The target was the type I restriction enzyme HsdR N-terminal domain-containing protein of Ornithobacterium rhinotracheale.

Target sequence: MLTPEEWVRQHVLQFLVRSLNYRPESIGTEIPVKINGLPQRADCIVYQKAQPFILCECKKPEVKITQKTMNQILRYNQEICAPWIYLTNGIQHIVAQWHDGEIQFQPFLPENSI

Starting minibinder sequence: MPLIELRDKDGNVFGWLSGEDEKVTEEDIESFMEIFKDFEPSPEAFRDLLLNALKNVESEGNKRLTELVKKAIEKVLQ

Here is the predicted structure of the unmutated complex.
């Protein structure tokens, strides 16, 4: 039986592959990242042309997405530099474009153009 | 399908909530709204973002969600 967080992650992965046409082999999960020298793990990264393209963070539904959660994904993305971020707990959803530390909220993740 | 979208007066979407109507809680809405406080240029712009979300939910006729959104806005703007 899947944990609630893994259930959310599987739905996000299924959406990326089936609805947005990303290839499964271009999606990494549990990716090691160092933030200020401390080891962390990014939940999911979609790669395009061997570069990070979408940084996804999946939480279980009982974990409310807060300003702390948003600040954490932004801190991760300073190291990863994916031009898109997606943060969700299965109920709450935020999509944003990222450029040089600034974000712009968006209604949709991009479809795979490659 | 979005149940509640946070959208400014120009139509820019900031985020949304999904799922079954009766499973969305006031805390889901409140914590979500708080995220965007730091991304608006002023307290007035933030207030306008929240009030526009209320208008959108009201226009859809969902009384339960409308009441939850009102309560969340009151707490966030305290």
């Amino acid at each position: 039986m899947l944990t609630p967080e893994e259930w959310v992650r599987q739905h996000v992965l299924q959406f990326l592959v089936r609805s947005l046409n990303y290839r499964p082999e271009s999606i990494g999960t549990e990716i090691p990242v160092k933030i200020n020298g401390l080891p962390q793990r990014a939940d999911c990264i979609v790669y395009q042309k061997a570069q990070p393209f979408i940084l996804c963070e999946c939480k279980k539904p009982e974990v409310k997405i807060t300003q702390k959660t948003m600040n954490q994904i932004l801190r991760y993305n300073q190291e990863i530099c994916a031009p898109w971020i997606y943060l969700t707990n299965g109920i709450q959803h935020i999509v944003a474009q990222w450029h040089d530390g600034e974000i712009q909220f968006q209604p949709f993740l991009p479809e795979n153009s490659i | 399908m979005p149940l509640i979208e946070l959208r400014d007066k120009d139509g820019n979407v900031f985020g949304w909530l999904s799922g079954e109507d009766e499973k969305v809680t006031e805390e889901d809405i409140e914590s979500f709204m708080e995220i965007f406080k730091d991304f608006e240029p002023s307290p007035e712009a933030f207030r306008d973002l929240l009030l526009n979300a209320l208008k959108n939910v009201e226009s859809e006729g969902n009384k339960r969600l409308t009441e939850l959104v009102k309560k969340a806005i009151e707490k966030v703007l305290q």

All structures and binding outcomes described here were computed, and none was measured.

The first variant, D28G+F32E+F36L, altered the binder's first helix. Asp28 had formed a salt bridge with target Lys64, while Phe32 and Phe36 together covered target Gln92, His93, Ile94 and Phe105. Predicted binding was far weaker, and the starting design remained the parent. No reliable bound arrangement emerged, plausibly because the swaps removed a charge pair and put a carboxylate against a partly hydrophobic surface.

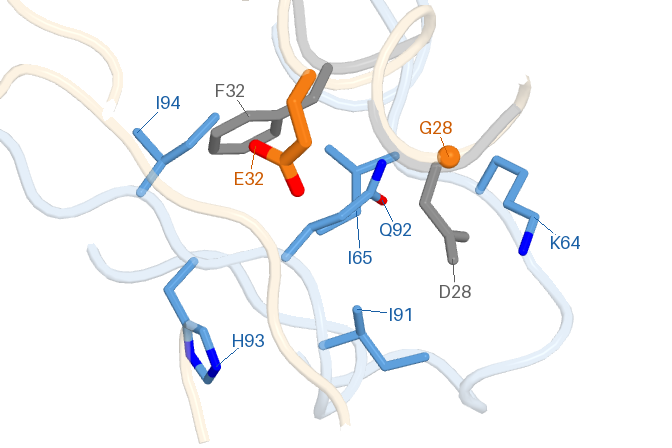
F32E and D28G overlaid on the parent's pose, with old side chains gray, new ones orange and target residues, including Lys64 and Ile94, blue. Dashes in these pictures mark polar contacts in a single prediction; only those that persist from model to model count as bonds in the text.

In F39Y+L50V, binder Phe39 had rested against target Met70, Ile103 and Phe105, whereas Leu50, in the second helix, had no lasting contact. The modelled interface improved, and this variant became the parent. Tyr39 retained the packing on Ile103 and Phe105, though not Met70, and hydrogen-bonded to target Gln67. Adding a polar group while keeping the ring may have helped, but the swaps were not tested separately.

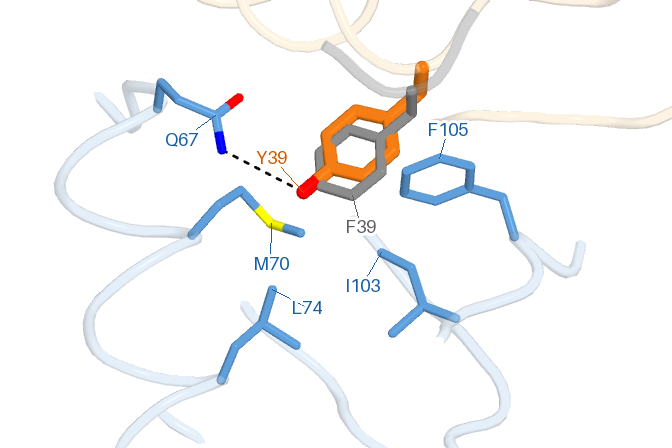
F39Y beside target Gln67, Met70, Ile103 and Phe105.

I35V+E40L shortened binder Ile35, a first-helix residue lying against target Ile65, Thr66 and Ile94, and replaced a loop glutamate with no stable target partner. The calculation favored the pair, and both were carried forward. Val35 still met Ile65 and Thr66, and binder Tyr39 now reached target Met70, so the smaller side chain may have let the helix settle differently.

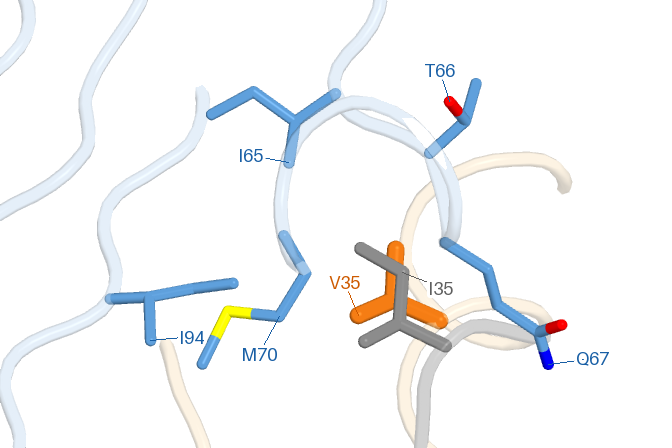
I35V near target Ile65, Thr66 and Ile94.

V13T+F14I+F32L changed three binder residues: Val13 on target Pro107, Phe14 on target Phe105, and Phe32 on target Gln92, His93 and Ile94. Predicted binding was essentially unchanged, so the parent was kept. Thr13 and Ile14 preserved their partners, Leu32 touched only Ile94, and binder Ser31 gained a hydrogen bond to the backbone of target Ile65. Neither aromatic ring appeared indispensable.

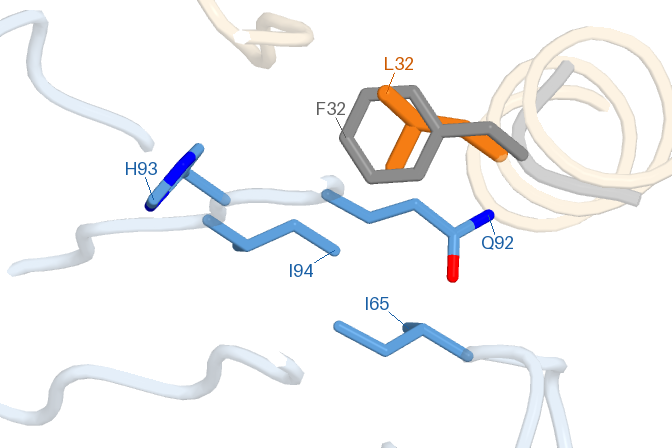
F32L beside target Ile65, Gln92, His93 and Ile94.

F14S+S18V+D28Y replaced the binder's ring on target Phe105, its loop serine hydrogen-bonded to target Ile91 and His93, and its aspartate paired with target Lys64. The variant was strongly disfavored. It could not be placed on the target with confidence, perhaps because hydrophobic packing, a side-chain hydrogen bond and a salt bridge were given up together.

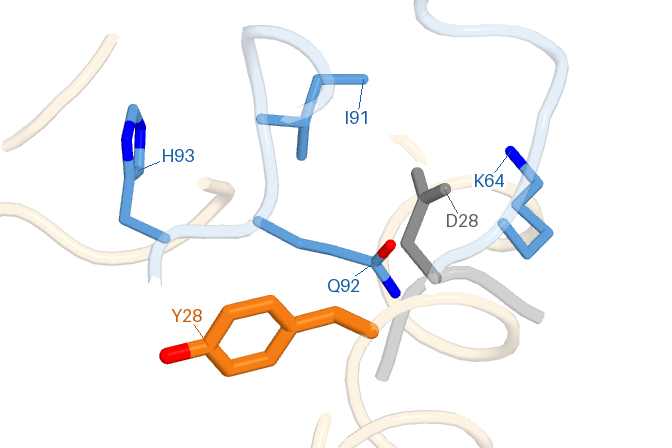
D28Y superimposed on the parent's pose near target Lys64, Ile91 and Gln92.

In E5V+L17I+F32L, binder Glu5 in the first strand had no persistent contact, Leu17 in the second strand lay against target Ile91, and Phe32 spanned target Gln92 to Ile94. Predicted binding was stronger, making this the new parent. Val5 stayed out of the interface, Ile17 only grazed Ile91 and Gln92, and Leu32 packed against Ile94. The bond from binder Ser31 to target Ile65 appeared again, suggesting that leucine at 32 allowed it. That bond had also accompanied a neutral result, so the contacts did not fully explain the gain.

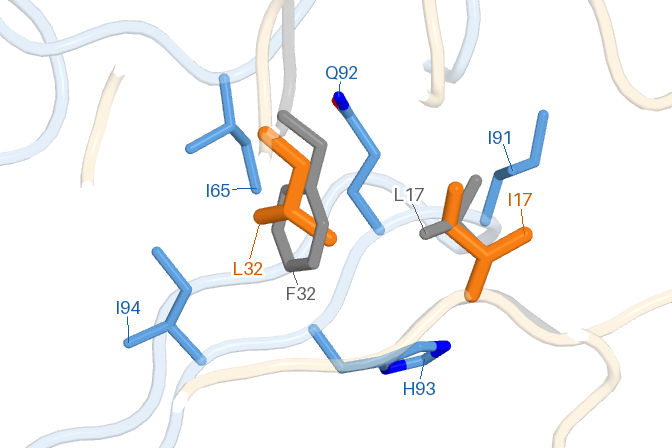
F32L and L17I with target Ile65, Ile91, Gln92 and Ile94.

I17F+F36I+Y39V enlarged the lightly engaged binder Ile17 and removed two rings: Phe36, on target Ile94 and Phe105, and Tyr39, on target Met70, Ile103 and Phe105. The modelled interface deteriorated. Phe17 reached target Gln92, but Ile36 made no sustained contact and Val39 kept only Phe105. The short, branched side chains probably could not span this hydrophobic patch.

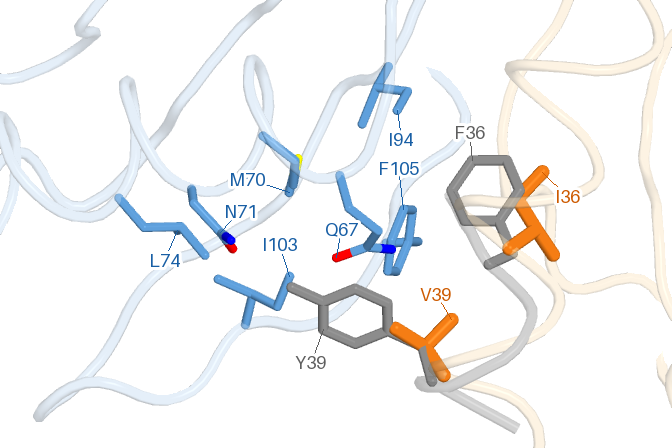
Y39V and F36I facing target Met70, Ile94, Ile103 and Phe105.

E27Q+D28S neutralized two acidic residues of the binder's first helix, both touching target Lys64, with Asp28 supplying the salt bridge. Predicted binding fell sharply. As with both earlier variants lacking Asp28, no dependable complex was obtained. Negative charge beside Lys64 therefore seemed important, although Asp28 was never changed alone.

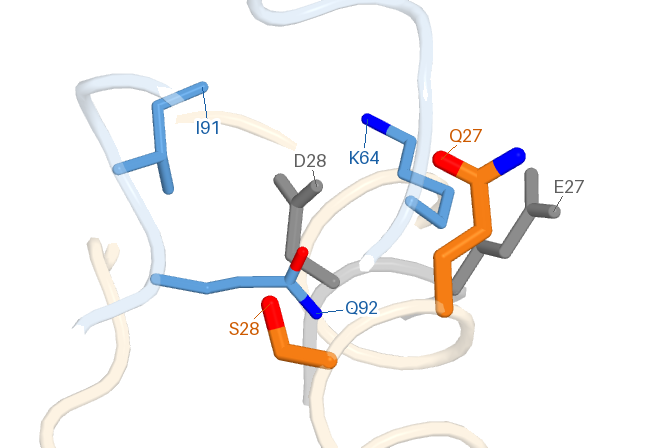
D28S and E27Q overlaid on the parent's pose beside target Lys64, Ile91 and Gln92.

Before the swaps S31F+E34G+Y39L, binder Ser31 hydrogen-bonded to target Gln92 and the Ile65 backbone, Glu34 brushed target Gln67, and Tyr39 covered the hydrophobic patch. The calculation heavily disfavored this combination. Phe31 lay against target Lys64 and Thr66 without either hydrogen bond, and Leu39 retained only target Phe105. Both losses probably mattered, and glycine may also have destabilized the helix.

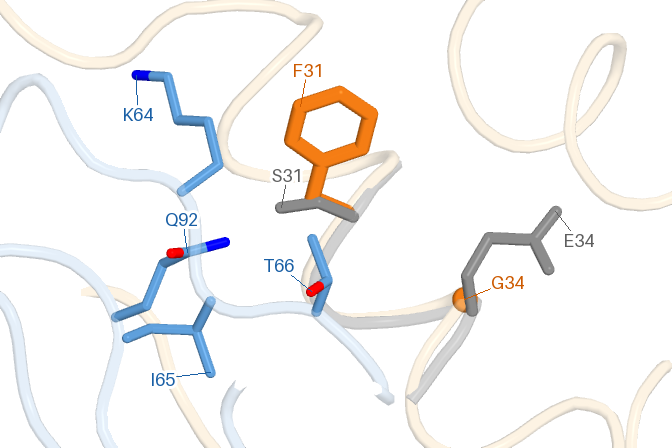
S31F and E34G near target Lys64, Ile65, Thr66 and Gln92.

E27S+F36N replaced binder Glu27, which leaned on target Lys64, and Phe36, which bridged target Ile94 and Phe105. Weaker binding was predicted. Ser27 scarcely reached Lys64, Asn36 only skimmed Phe105, and binder Val35 lost a contact that it had in the parent with target Met70. A small amide was presumably a poor substitute for a ring between nonpolar side chains.

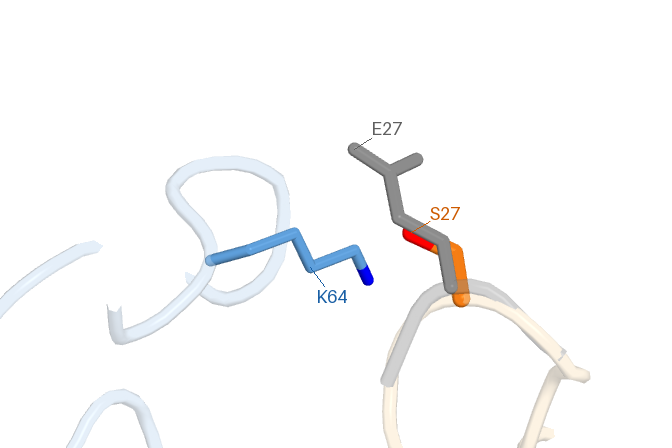
E27S beside target Lys64.

F14Y+W16F exchanged aromatics in the binder's second strand. Phe14 had touched target Phe105, while Trp16 paired its backbone with target His93 and covered His93, Val95 and Pro107. The calculation showed no clear preference, and the parent stood. Tyr14 kept its partner, and Phe16 kept only His93, including the backbone bond. The strand pairing may thus have mattered more than the reach of the larger ring.

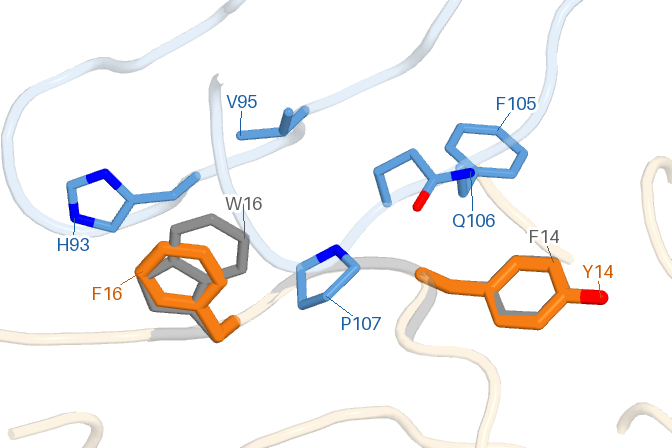
W16F and F14Y with target His93, Val95, Phe105 and Pro107.

I17F+T25E involved two marginal binder contacts, those of Ile17 with target Ile91 and Gln92 and of loop residue Thr25 with target Lys64. The modelled interface deteriorated markedly. Phe17 packed against Gln92, Glu25 found no steady partner, and binder Glu27 no longer rested on Lys64. These modest changes did not account for so large a decline.

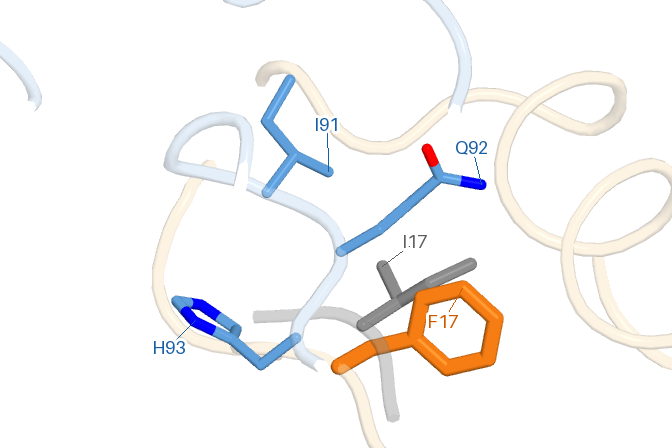
I17F near target Ile91, Gln92 and His93.

In F14L+S18K, binder Phe14 had lain on target Phe105, and Ser18 had bonded to target His93 and, backbone to backbone, to Ile91. Predicted binding was much weaker. The binder shifted, leaving Leu14 without a regular contact and Lys18 beside target Gln67 and Phe105. A long, charged side chain probably did not fit where serine had secured the end of the strand.

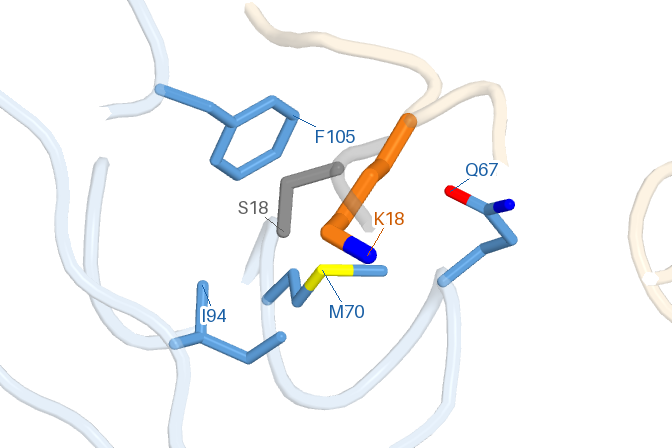
S18K near target Gln67 and Phe105, with the parent binder overlaid on the variant's pose.

V13L+G15Q enlarged binder Val13, in the loop against target Pro107, and Gly15, a strand residue just touching target His93. This pair was strongly disfavored, and no credible binding position was found. Glycine may have left room for the two strands to approach, although crowding by Leu13 could not be excluded.

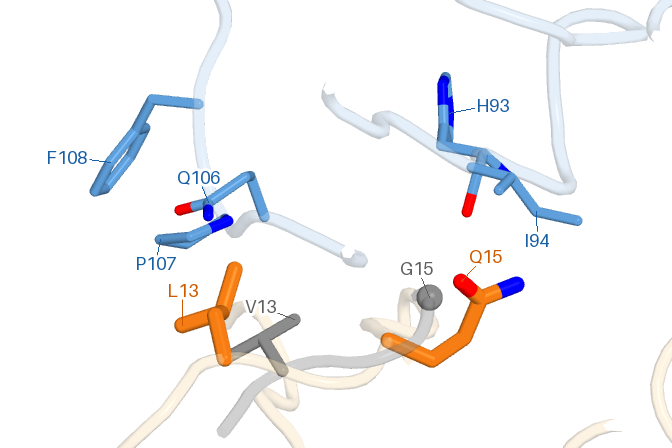
V13L and G15Q superimposed on the parent's pose near target His93, Ile94 and Pro107.

F14Y+S31D+V35A altered binder Phe14 on target Phe105, the hydrogen-bonding Ser31, and Val35, which nestled among target Ile65, Thr66, Met70 and Ile94. A large loss of predicted binding followed. Asp31 made neither of the serine's bonds and Ala35 kept only Thr66; new contacts from binder Tyr39 to target Asn71 and Leu74 did not compensate. Since Tyr14 kept its partner and had been tolerated before, the helix swaps were the likelier cause.

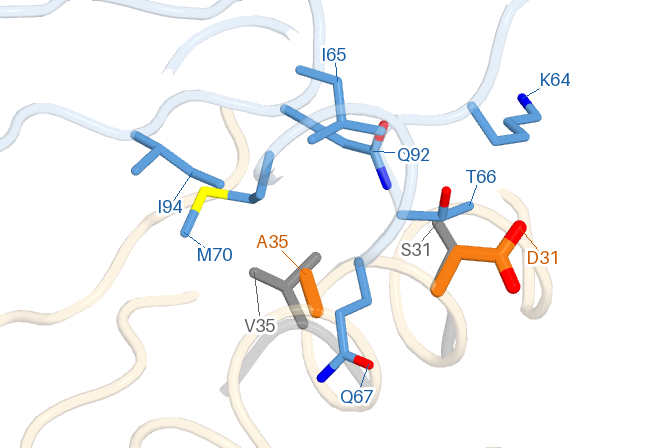
V35A and S31D facing target Ile65, Thr66, Met70, Gln92 and Ile94.

S31I+F36V+Y39W removed the binder hydroxyl near target Ile65 and Gln92 and resized the two helix residues sharing target Phe105. The modelled interface was far poorer. Trp39 held the tyrosine's partners and added target Leu74, but Ile31 lacked the hydrogen bonds, Val36 lost steady contact, and binder Val35 parted from target Ile65 and Met70. A broader ring apparently could not offset losses along the helix.

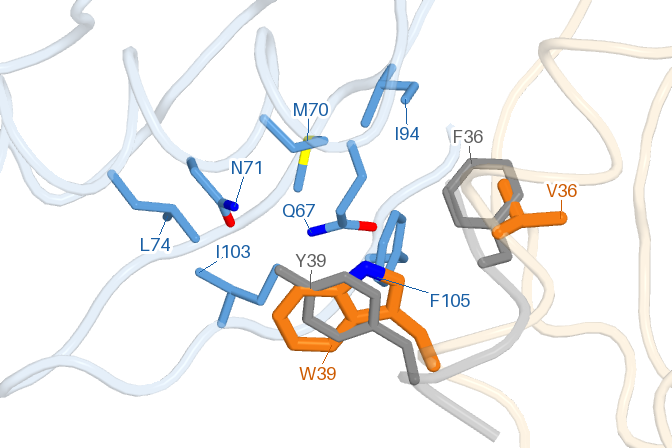
Y39W and F36V beside target Met70, Leu74, Ile94, Ile103 and Phe105.

In F14W+I17W+Y39H, binder Phe14 had met target Phe105, Ile17 had lightly touched target Ile91 and Gln92, and Tyr39 had covered target Met70, Ile103 and Phe105. The calculation disfavored the variant by a wide margin. Both tryptophans packed against their predecessors' neighbours, but His39 kept only Phe105, and binder Trp16 lost target Pro107. The smaller, more polar histidine probably suited the patch poorly, though the added bulk may have contributed.

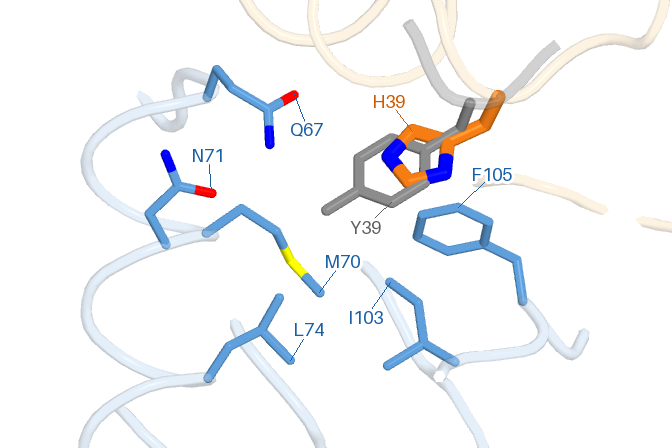
Y39H near target Met70, Ile103 and Phe105.

I17W+S31D replaced binder Ile17, at the edge of target Ile91 and Gln92, and Ser31, bonded to target Ile65 and Gln92. Predicted binding was far weaker, with no trustworthy complex. Aspartate normally cannot donate a hydrogen bond as serine does, which could explain why every variant lacking Ser31 fared badly. However, every variant with an aromatic residue at binder position 17 was also disfavored, so the cause remained unresolved.

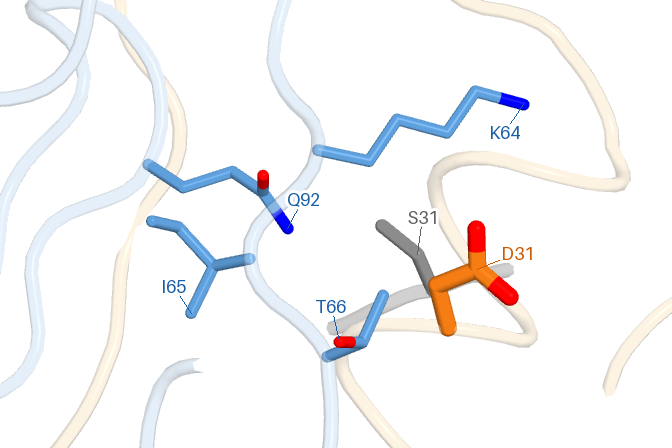
S31D beside target Lys64, Ile65, Thr66 and Gln92.

The best design overall was the parent established by the sixth variant. It carried E5V+L17I+F32L+I35V+F39Y+E40L+L50V, its interface was modelled with confidence, and its predicted binding was far stronger than that of the starting design.

Final sequence: MPLIVLRDKDGNVFGWISGEDEKVTEEDIESLMEVFKDYLPSPEAFRDLVLNALKNVESEGNKRLTELVKKAIEKVLQ

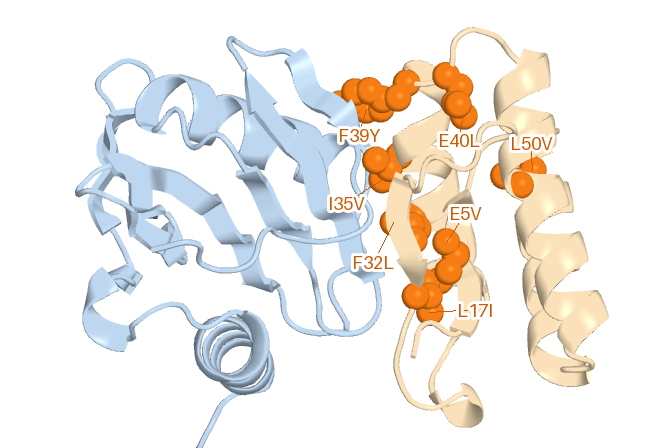
The final complex, with the target pale blue, the binder pale orange and side chains differing from the start as orange spheres.

The predictions favored a binder that laid a strand along target Ile91 to His93 and a helix across the neighbouring surface. Binder Trp16 and Ser18 supplied the backbone pairing, with serine also bonding to target His93. Phenylalanine was tolerated at binder position 16, as were isoleucine and tyrosine at 14, against target Phe105. Variants that enlarged binder Gly15 or Ser18, or placed a ring at 17, were disfavored.

On the helix, the predictions favored acidic Glu27 and Asp28 beside target Lys64, and a small hydrogen-bonding Ser31 between target Ile65 and Gln92. Further along they favored medium-sized aliphatic residues, Leu32 and Val35, around target Ile94, followed by aromatic Phe36 and Tyr39 over the patch formed by target Met70, Ile94, Ile103 and Phe105. The changes to avoid were loss of the charge at binder position 28, bulk or charge at 31, and smaller side chains at 36 and 39. Because every variant combined swaps, these preferences for single positions remained inferences.